# Nanobody mutations at the surface of an MmcQ/YjbR protein

A phenylalanine on a loop of the target lay where CDR2 and CDR3 of the starting nanobody met, in a site that also presented a tryptophan, a methionine and several lysines. The target was an MmcQ/YjbR family DNA-binding protein from Ornithobacterium rhinotracheale, and the binder was a 126-residue VHH.

Target sequence: MHIDQVRDLCLKLPFAEESMPFGENFLVFKIGGKMFALLFLTPGRRWINLKAEPSDVLKLKEEFATVMPAYHMNKKHWISVNFEEISPRDLADWVQQSYDLVKAKLPLKIRKNLI

Starting nanobody: QVQLVETGGGLVQPGGSLRLSCTASGFTFDEYSMRWVRQAPGKGLEWLSGIISFPGFATYADSVKGRFTISRDNAKNTLYLQMNSLQPDDTAVYFCAAILVEDVVDPSYLGDIKYWGQGTQVTVSS

Folding the sequences together gives this model.
Amino acid sequence: MHIDQVRDLCLKLPFAEESMPFGENFLVFKIGGKMFALLFLTPGRRWINLKAEPSDVLKLKEEFATVMPAYHMNKKHWISVNFEEISPRDLADWVQQSYDLVKAKLPLKIRKNLI
Amino acid sequence: QVQLVETGGGLVQPGGSLRLSCTASGFTFDEYSMRWVRQAPGKGLEWLSGIISFPGFATYADSVKGRFTISRDNAKNTLYLQMNSLQPDDTAVYFCAAILVEDVVDPSYLGDIKYWGQGTQVTVSS
Repeated sequence: MHIDQVRDLCLKLPFAEESMPFGENFLVFKIGGKMFALLFLTPGRRWINLKAEPSDVLKLKEEFATVMPAYHMNKKHWISVNFEEISPRDLADWVQQSYDLVKAKLPLKIRKNLI
Repeated sequence: QVQLVETGGGLVQPGGSLRLSCTASGFTFDEYSMRWVRQAPGKGLEWLSGIISFPGFATYADSVKGRFTISRDNAKNTLYLQMNSLQPDDTAVYFCAAILVEDVVDPSYLGDIKYWGQGTQVTVSS
């Protein structure tokens, strides 16, 4: 998947918002004010950080050579994925799973406003 | 227990330089966005700079861009601020601050900060 397709994949999720809180080299995607994806915009770095259940973090790192412990994030709950070296279907599933995990843990007051 | 301890403040002449350090303990340092914030006498808090661990990318307020350099040493759990070309209006208490990368709202928004240091005094005077 190319970086522009990865961006669109994240943004098409309901109520997803993008911003650049860390400057021009990172694109952050949020649901209800909480991050579900961190996209690296640096040339030569084709990574996205995604949230997963701790057991899934371990399984994904064992099964896929392109899955690494998350750079600069909580490694128990986050993975780094080379989005150019993984199938579009697997990437789309992992983006959706990250979004769902983060959305499900939002305070009820916030979650109600997201339908 | 989480601690952020600033050192390196002091008295310096205009045009001089100082290097501040902030030593962190009680959390996994490389998972946090680190920031420098200052408070001049009788003024509010002013965000100066922020940095995440991945590969040391930094952001700066316009007031310090080009004069100040933020850096971090993840092996030593230490944040640095190199301050050059100091002027009297740089006189302030300088604070180290931390928030999880995943919890950042905006680099200049101070209401999202989780941990604060005690501050170190910097005085720029003849």

Binding was never measured; all structures and outcomes here were computed predictions. Each mutant was built on the current lead, initially the starting nanobody, and compared with it. Residues are numbered sequentially along each chain, without an antibody scheme, and all mutations were in the binder.

## The acidic side chains and the CDR2 loop

E31V and E102F replaced two glutamates. Glu31 in CDR1 had rested on target Met73 and Asn74 and hydrogen-bonded to the Lys75 backbone, while Glu102 in CDR3 had lain against target Trp78 and hydrogen-bonded to it. The mutant ranked far worse and had no reliable pose. Hydrophobic side chains cannot supply such hydrogen bonds, a plausible cause at either position.

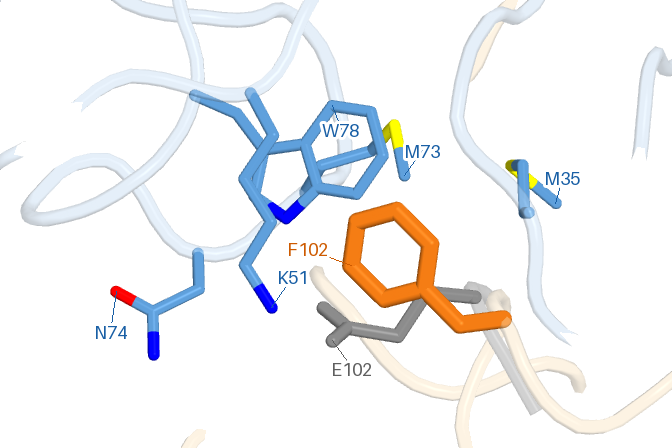
E102F is overlaid on the earlier pose, with the old side chain gray, the new one orange, and target residues including Lys51 and Trp78 blue. Each close-up shows one of several predicted models, with close polar atoms joined by dashes; some don't hold up in repeat predictions, and the text doesn't count them.

S53G and F57Y altered CDR2, where Ser53 had contacted target His72 and Phe57 had covered target Asn25 and Phe26. The modelled interaction got stronger, and this mutant became the current lead. Tyr57 kept the ring contacts and added a hydrogen bond to target Thr42. Gly53 only grazed His72, and binder Phe54 left target Tyr71. Either the new hydroxyl or the flexibility of glycine may have helped.

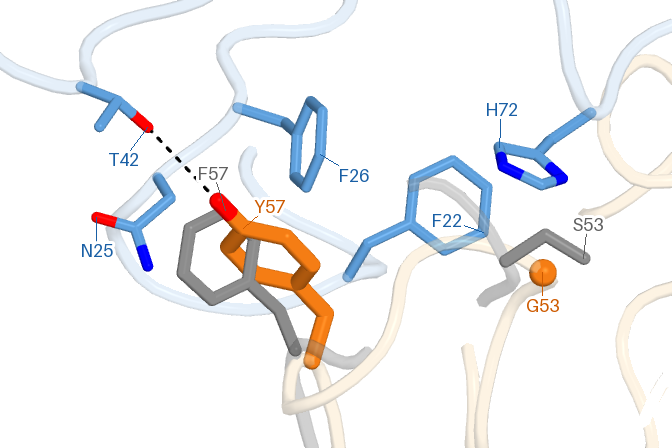
F57Y and S53G are shown with target Asn25, Phe26, Thr42 and His72.

G53R and F54Y enlarged the glycine beside target His72 and the phenylalanine lying on target Phe26 and His72. The pair scored far below the current lead. It could not be placed with confidence, perhaps because the added bulk crowded the loop.

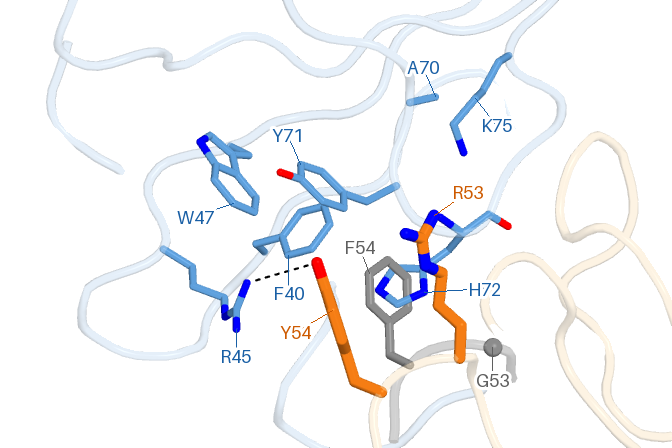
F54Y and G53R appear with target Phe40, Arg45, Tyr71 and His72.

E31R reversed the charge of Glu31, which in the current lead touched target Met73 and Asn74 and formed a salt bridge with Lys75. The predicted effect was strongly negative, and the pose was uncertain. Arginine probably turned attraction to the lysine into repulsion.

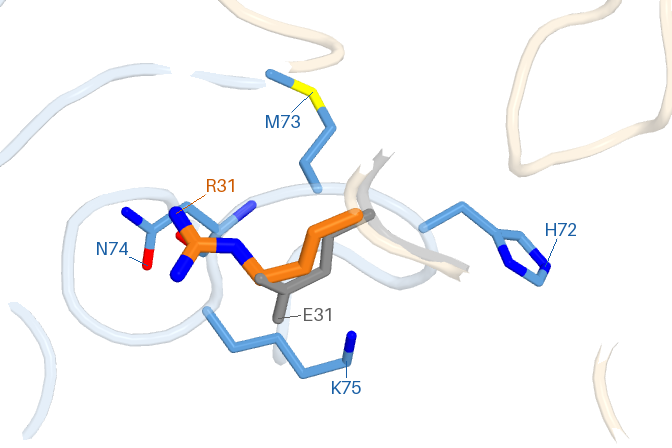
E31R is overlaid on the earlier pose beside target Met73, Asn74 and Lys75.

E102I exchanged the carboxylate bonded to target Trp78 for a branched hydrocarbon. This mutant was far inferior by the score and yielded no dependable complex. As a single mutation, it suggested that hydrophobic bulk could not stand in for a group that accepts a hydrogen bond from the indole.

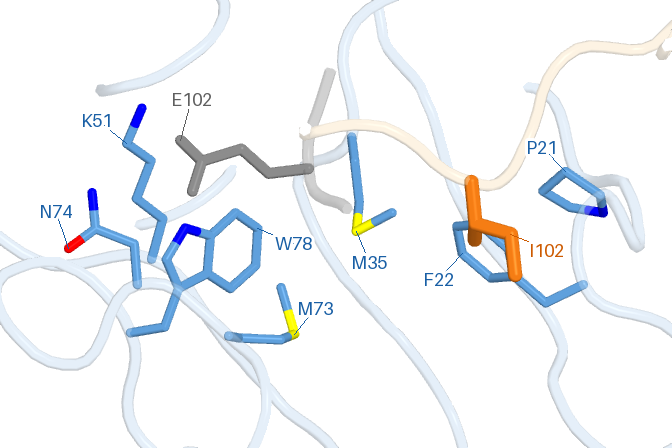
E102I is superimposed on the earlier pose near target Met35, Lys51 and Trp78.

G53S restored serine next to target His72, and G56D put an acid at a position with no stable target contact. The mutant ranked worse. Ser53 merely brushed His72 and Asp56 found no partner. Binder Pro55 reached target Phe26, but binder Tyr57 lost its bond to target Thr42. Replacing the glycines may have shifted the loop.

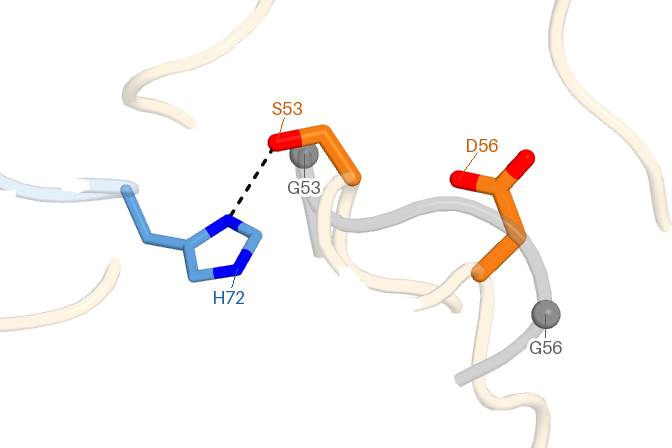
G53S and G56D are drawn with target His72.

G53N added an amide near target His72, while E102D shortened the acid that engaged target Trp78. The modelled interaction became much weaker, with no trustworthy pose. Crowding in CDR2 and reduced reach in CDR3 were both possible causes.

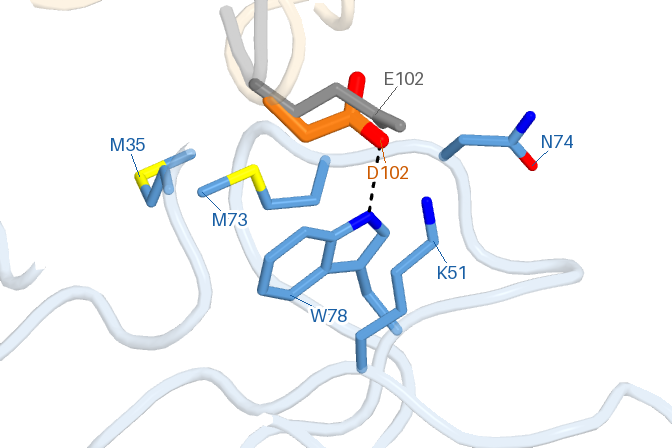
E102D is shown among target Met35, Lys51, Met73 and Trp78.

D30S removed a CDR1 aspartate that hydrogen-bonded to target His72 and paired with target Lys75, and G53Y put a ring where glycine had skimmed His72. Together they scored far below the current lead. The binding geometry was unresolved, and the lost charge could not be separated from the added bulk.

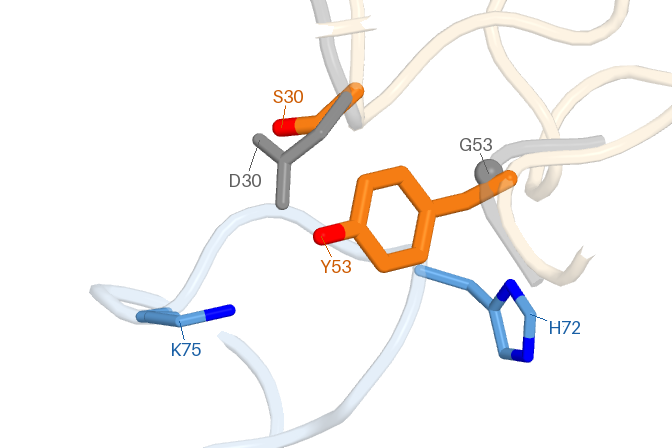
G53Y and D30S appear beside target His72 and Lys75.

## The surface around target Phe22 and Phe26

F54M replaced the ring resting on target Phe26 and His72 with a flexible thioether side chain. The predicted effect was positive, and the mutation was carried forward. Met54 made no persistent target contact, and both the salt bridge from binder Glu31 to target Lys75 and the bond from binder Tyr57 to target Thr42 disappeared. The contacts did not explain the gain.

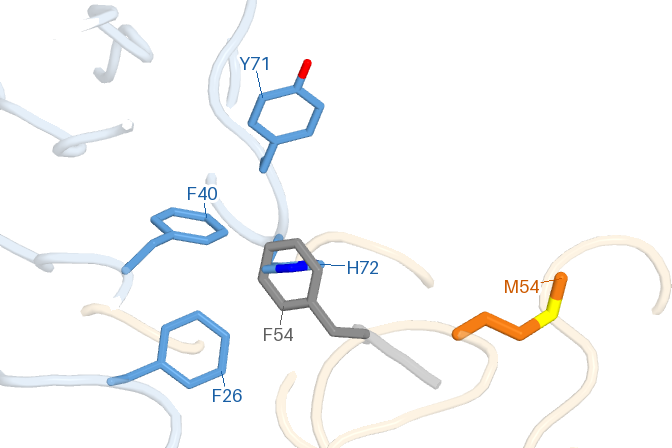
F54M is shown with target Phe26, Phe40, Tyr71 and His72.

V101L and P107M changed CDR3, where Val101 had sat against target Phe22 and Met73, and Pro107 against target Pro21. The mutant was inferior by the score. Leu101 kept Phe22 but traded Met73 for His72, and Met107 moved onto Phe22, which binder Thr59 released. Binder Met54 gained target His72, and binder Tyr57 regained its bond to target Thr42. Leucine may have fitted less well than valine, although its effect was not isolated.

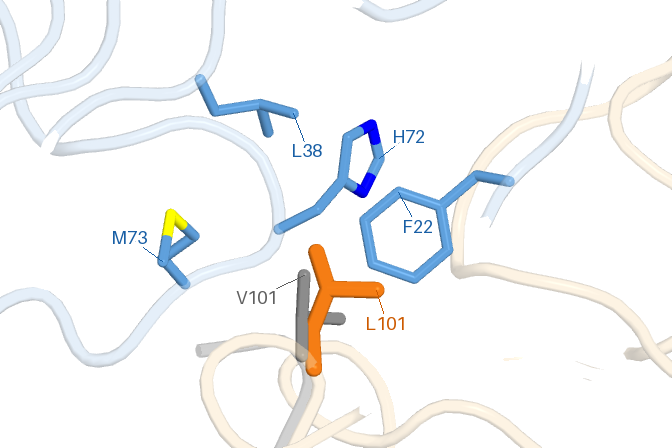
V101L is drawn with target Phe22, Leu38, His72 and Met73.

E31V removed the glutamate beside target Met73, Asn74 and the Lys75 backbone, and P107W replaced the proline on target Pro21. This combination ranked far worse. Val31 touched target His72 and Met73 without a hydrogen bond, while Trp107 lay on target Phe22 and bonded to the Pro21 backbone. Binder Asp30 and Met54 gained contacts, but binder Glu102 lost the salt bridge it had by then formed with target Lys51. The polar losses may have outweighed the new packing.

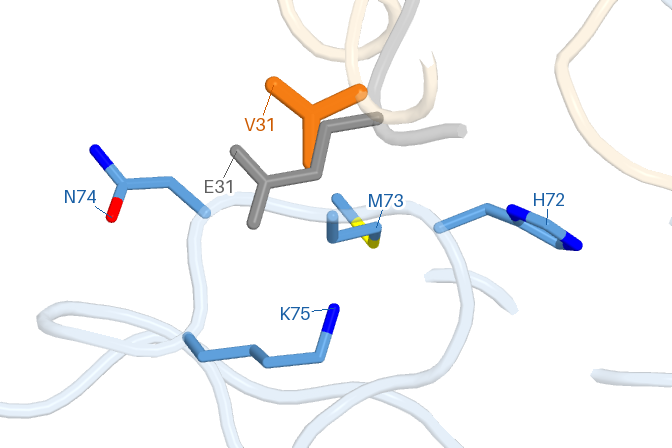
E31V appears with target His72, Met73, Asn74 and Lys75.

G53S and Y57F returned the glycine near target His72 and the tyrosine on target Asn25 and Phe26 to their starting identities. The modelled interaction weakened sharply. Ser53 contacted His72, and Phe57 relocated to target Pro21, Phe22 and Gly23. Although binder Met54 gained packing, binder Ile52, Thr59 and Val101 lost target Phe26, Phe22 and Met73, respectively. The glycine and tyrosine, as a pair, appeared to keep the interface in register.

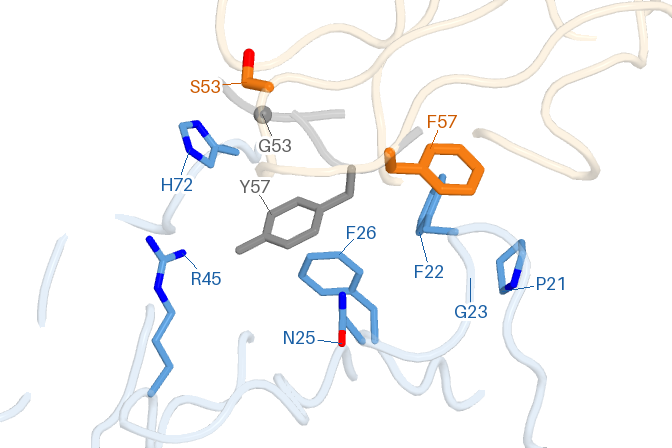
Y57F and G53S are shown with target Pro21, Phe22, Gly23, Phe26 and His72.

I52W enlarged the isoleucine spanning target Phe22 and Phe26, and E102M neutralized the glutamate linking target Lys51 and Trp78. The mutant scored far below the current lead, and no convincing pose emerged. Methionine could not retain the salt bridge, and tryptophan may also have been too large.

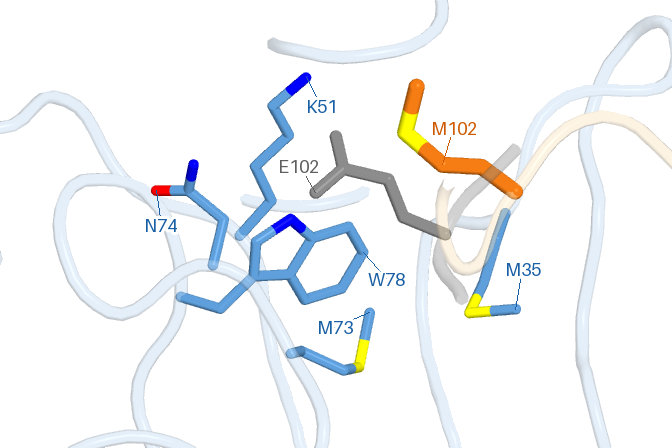
E102M is overlaid on the earlier pose with target Met35, Lys51 and Trp78.

Y32Q changed a CDR1 tyrosine with no lasting target contact, while V101L lengthened the valine on target Phe22 and Met73. The predicted effect was large and negative, leaving the binder's placement uncertain. Leucine may have fitted poorly, or Tyr32 may have supported the binder's own loops.

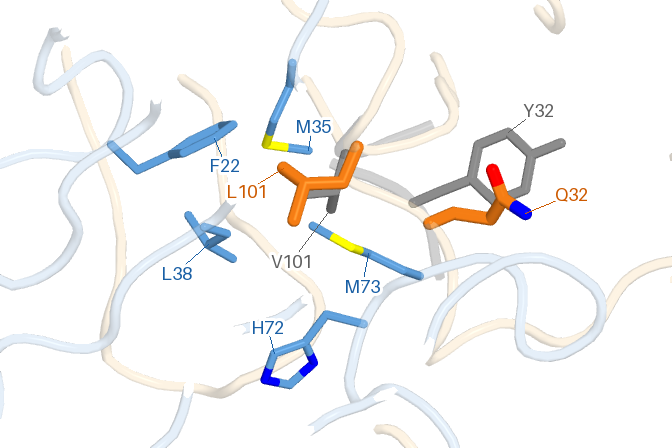
V101L and Y32Q appear with target Phe22, Leu38, His72 and Met73.

G53Q and T59R introduced long polar side chains at the glycine near target His72 and the threonine touching target Phe22. By the score, the result was far inferior. With no reliable complex to inspect, crowding at position 53 or an unpaired charge beside the aromatic ring remained conjectures.

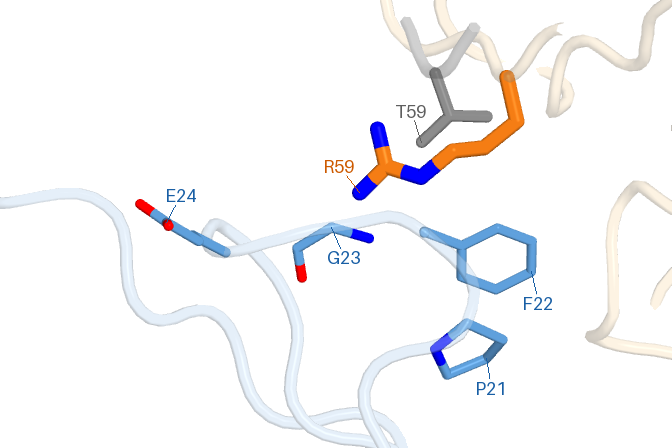
T59R is drawn beside target Pro21, Phe22, Gly23 and Glu24.

## CDR3 and its neighbors, from target Trp78 to Pro21

I52M replaced the branched residue on target Phe22 and Phe26, and E102L removed the acid held by target Lys51 and Trp78. The mutant ranked far worse and lacked a well-defined pose. Given the earlier E102I result, loss of the carboxylate was probably sufficient, so little could be inferred about Met52.

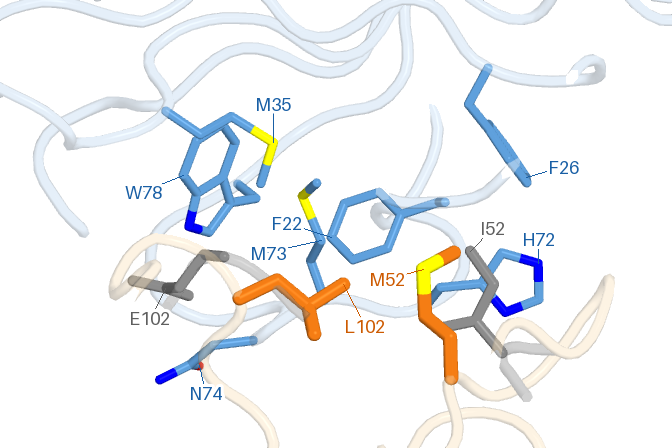
E102L and I52M are shown with target Phe22, Phe26, Met73 and Trp78.

E102D, this time alone, shortened the partner of target Lys51 and Trp78 by one methylene. The modelled interaction got weaker. Asp102 still bonded to Trp78 and touched both it and target Met73, but the salt bridge was absent. Binder Val104 lost its backbone hydrogen bond to target Lys30, while binder Val101 gained target His72. Glutamate's length was apparently needed to engage Lys51 and Trp78 together.

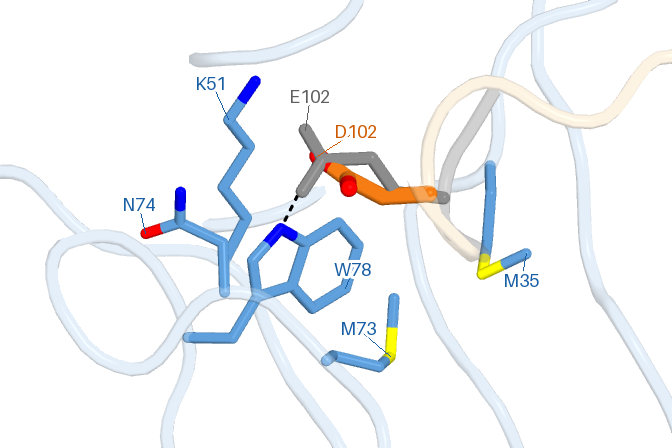
E102D appears with target Lys51, Met73, Asn74 and Trp78.

P55N and P107M replaced a CDR2 proline with no consistent target contact and the CDR3 proline on target Pro21. The mutant scored above the current lead and took its place. Asn55 had no steady partner, and Met107 settled on target Phe22 as binder Thr59 left it. Methionine suits an aromatic face, but P107M had also occurred in an inferior mutant with V101L, so a CDR2 loop freed of its proline could equally have been responsible.

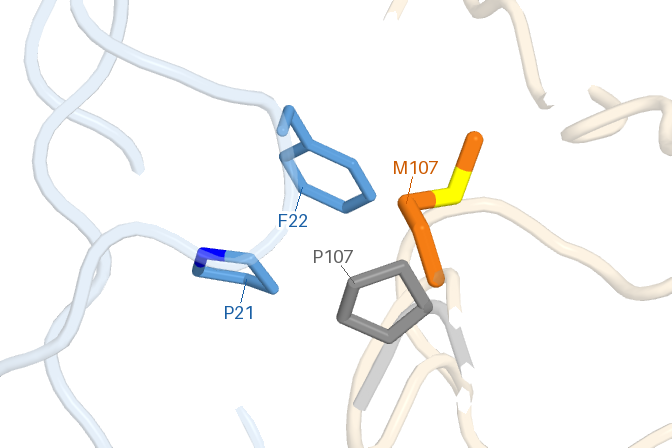
P107M is drawn with target Pro21 and Phe22.

## The whole interface

The best design carried S53G, F54M, P55N, F57Y and P107M. It ranked far better than the starting nanobody, and its interface was predicted with moderate confidence.

Final nanobody: QVQLVETGGGLVQPGGSLRLSCTASGFTFDEYSMRWVRQAPGKGLEWLSGIIGMNGYATYADSVKGRFTISRDNAKNTLYLQMNSLQPDDTAVYFCAAILVEDVVDMSYLGDIKYWGQGTQVTVSS

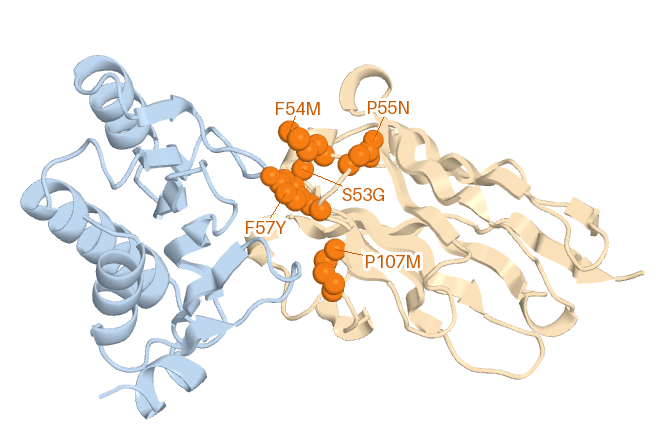
The final complex shows the target in pale blue, the binder in pale orange, and side chains that differ from the start as orange spheres.

The predictions favored acids facing the target's lysines. The clearest preference was for binder Glu102, long enough to engage both target Lys51 and Trp78. In CDR1, Asp30 paired with target Lys75, while Glu31 bonded to that lysine's backbone and lay along target Met73 and Asn74.

Around target Phe22, the favored design used medium-sized hydrophobic side chains: Ile52, Val101, Val104 and Met107. The backbones of binder Val104 and Val105 hydrogen-bonded to target Lys30. Binder Tyr57 supplied a ring against target Asn25, Phe26 and His72, with a hydrogen bond that now went to target Arg45. Methionine was preferred to phenylalanine at binder position 54, for reasons the contacts did not reveal.

The predictions argued against a hydrophobic or shortened side chain at binder position 102 and a positive charge at position 31. Every mutant that replaced Gly53 or introduced Val31 or Leu101 also ranked worse, although each of those mutations was tested only alongside another.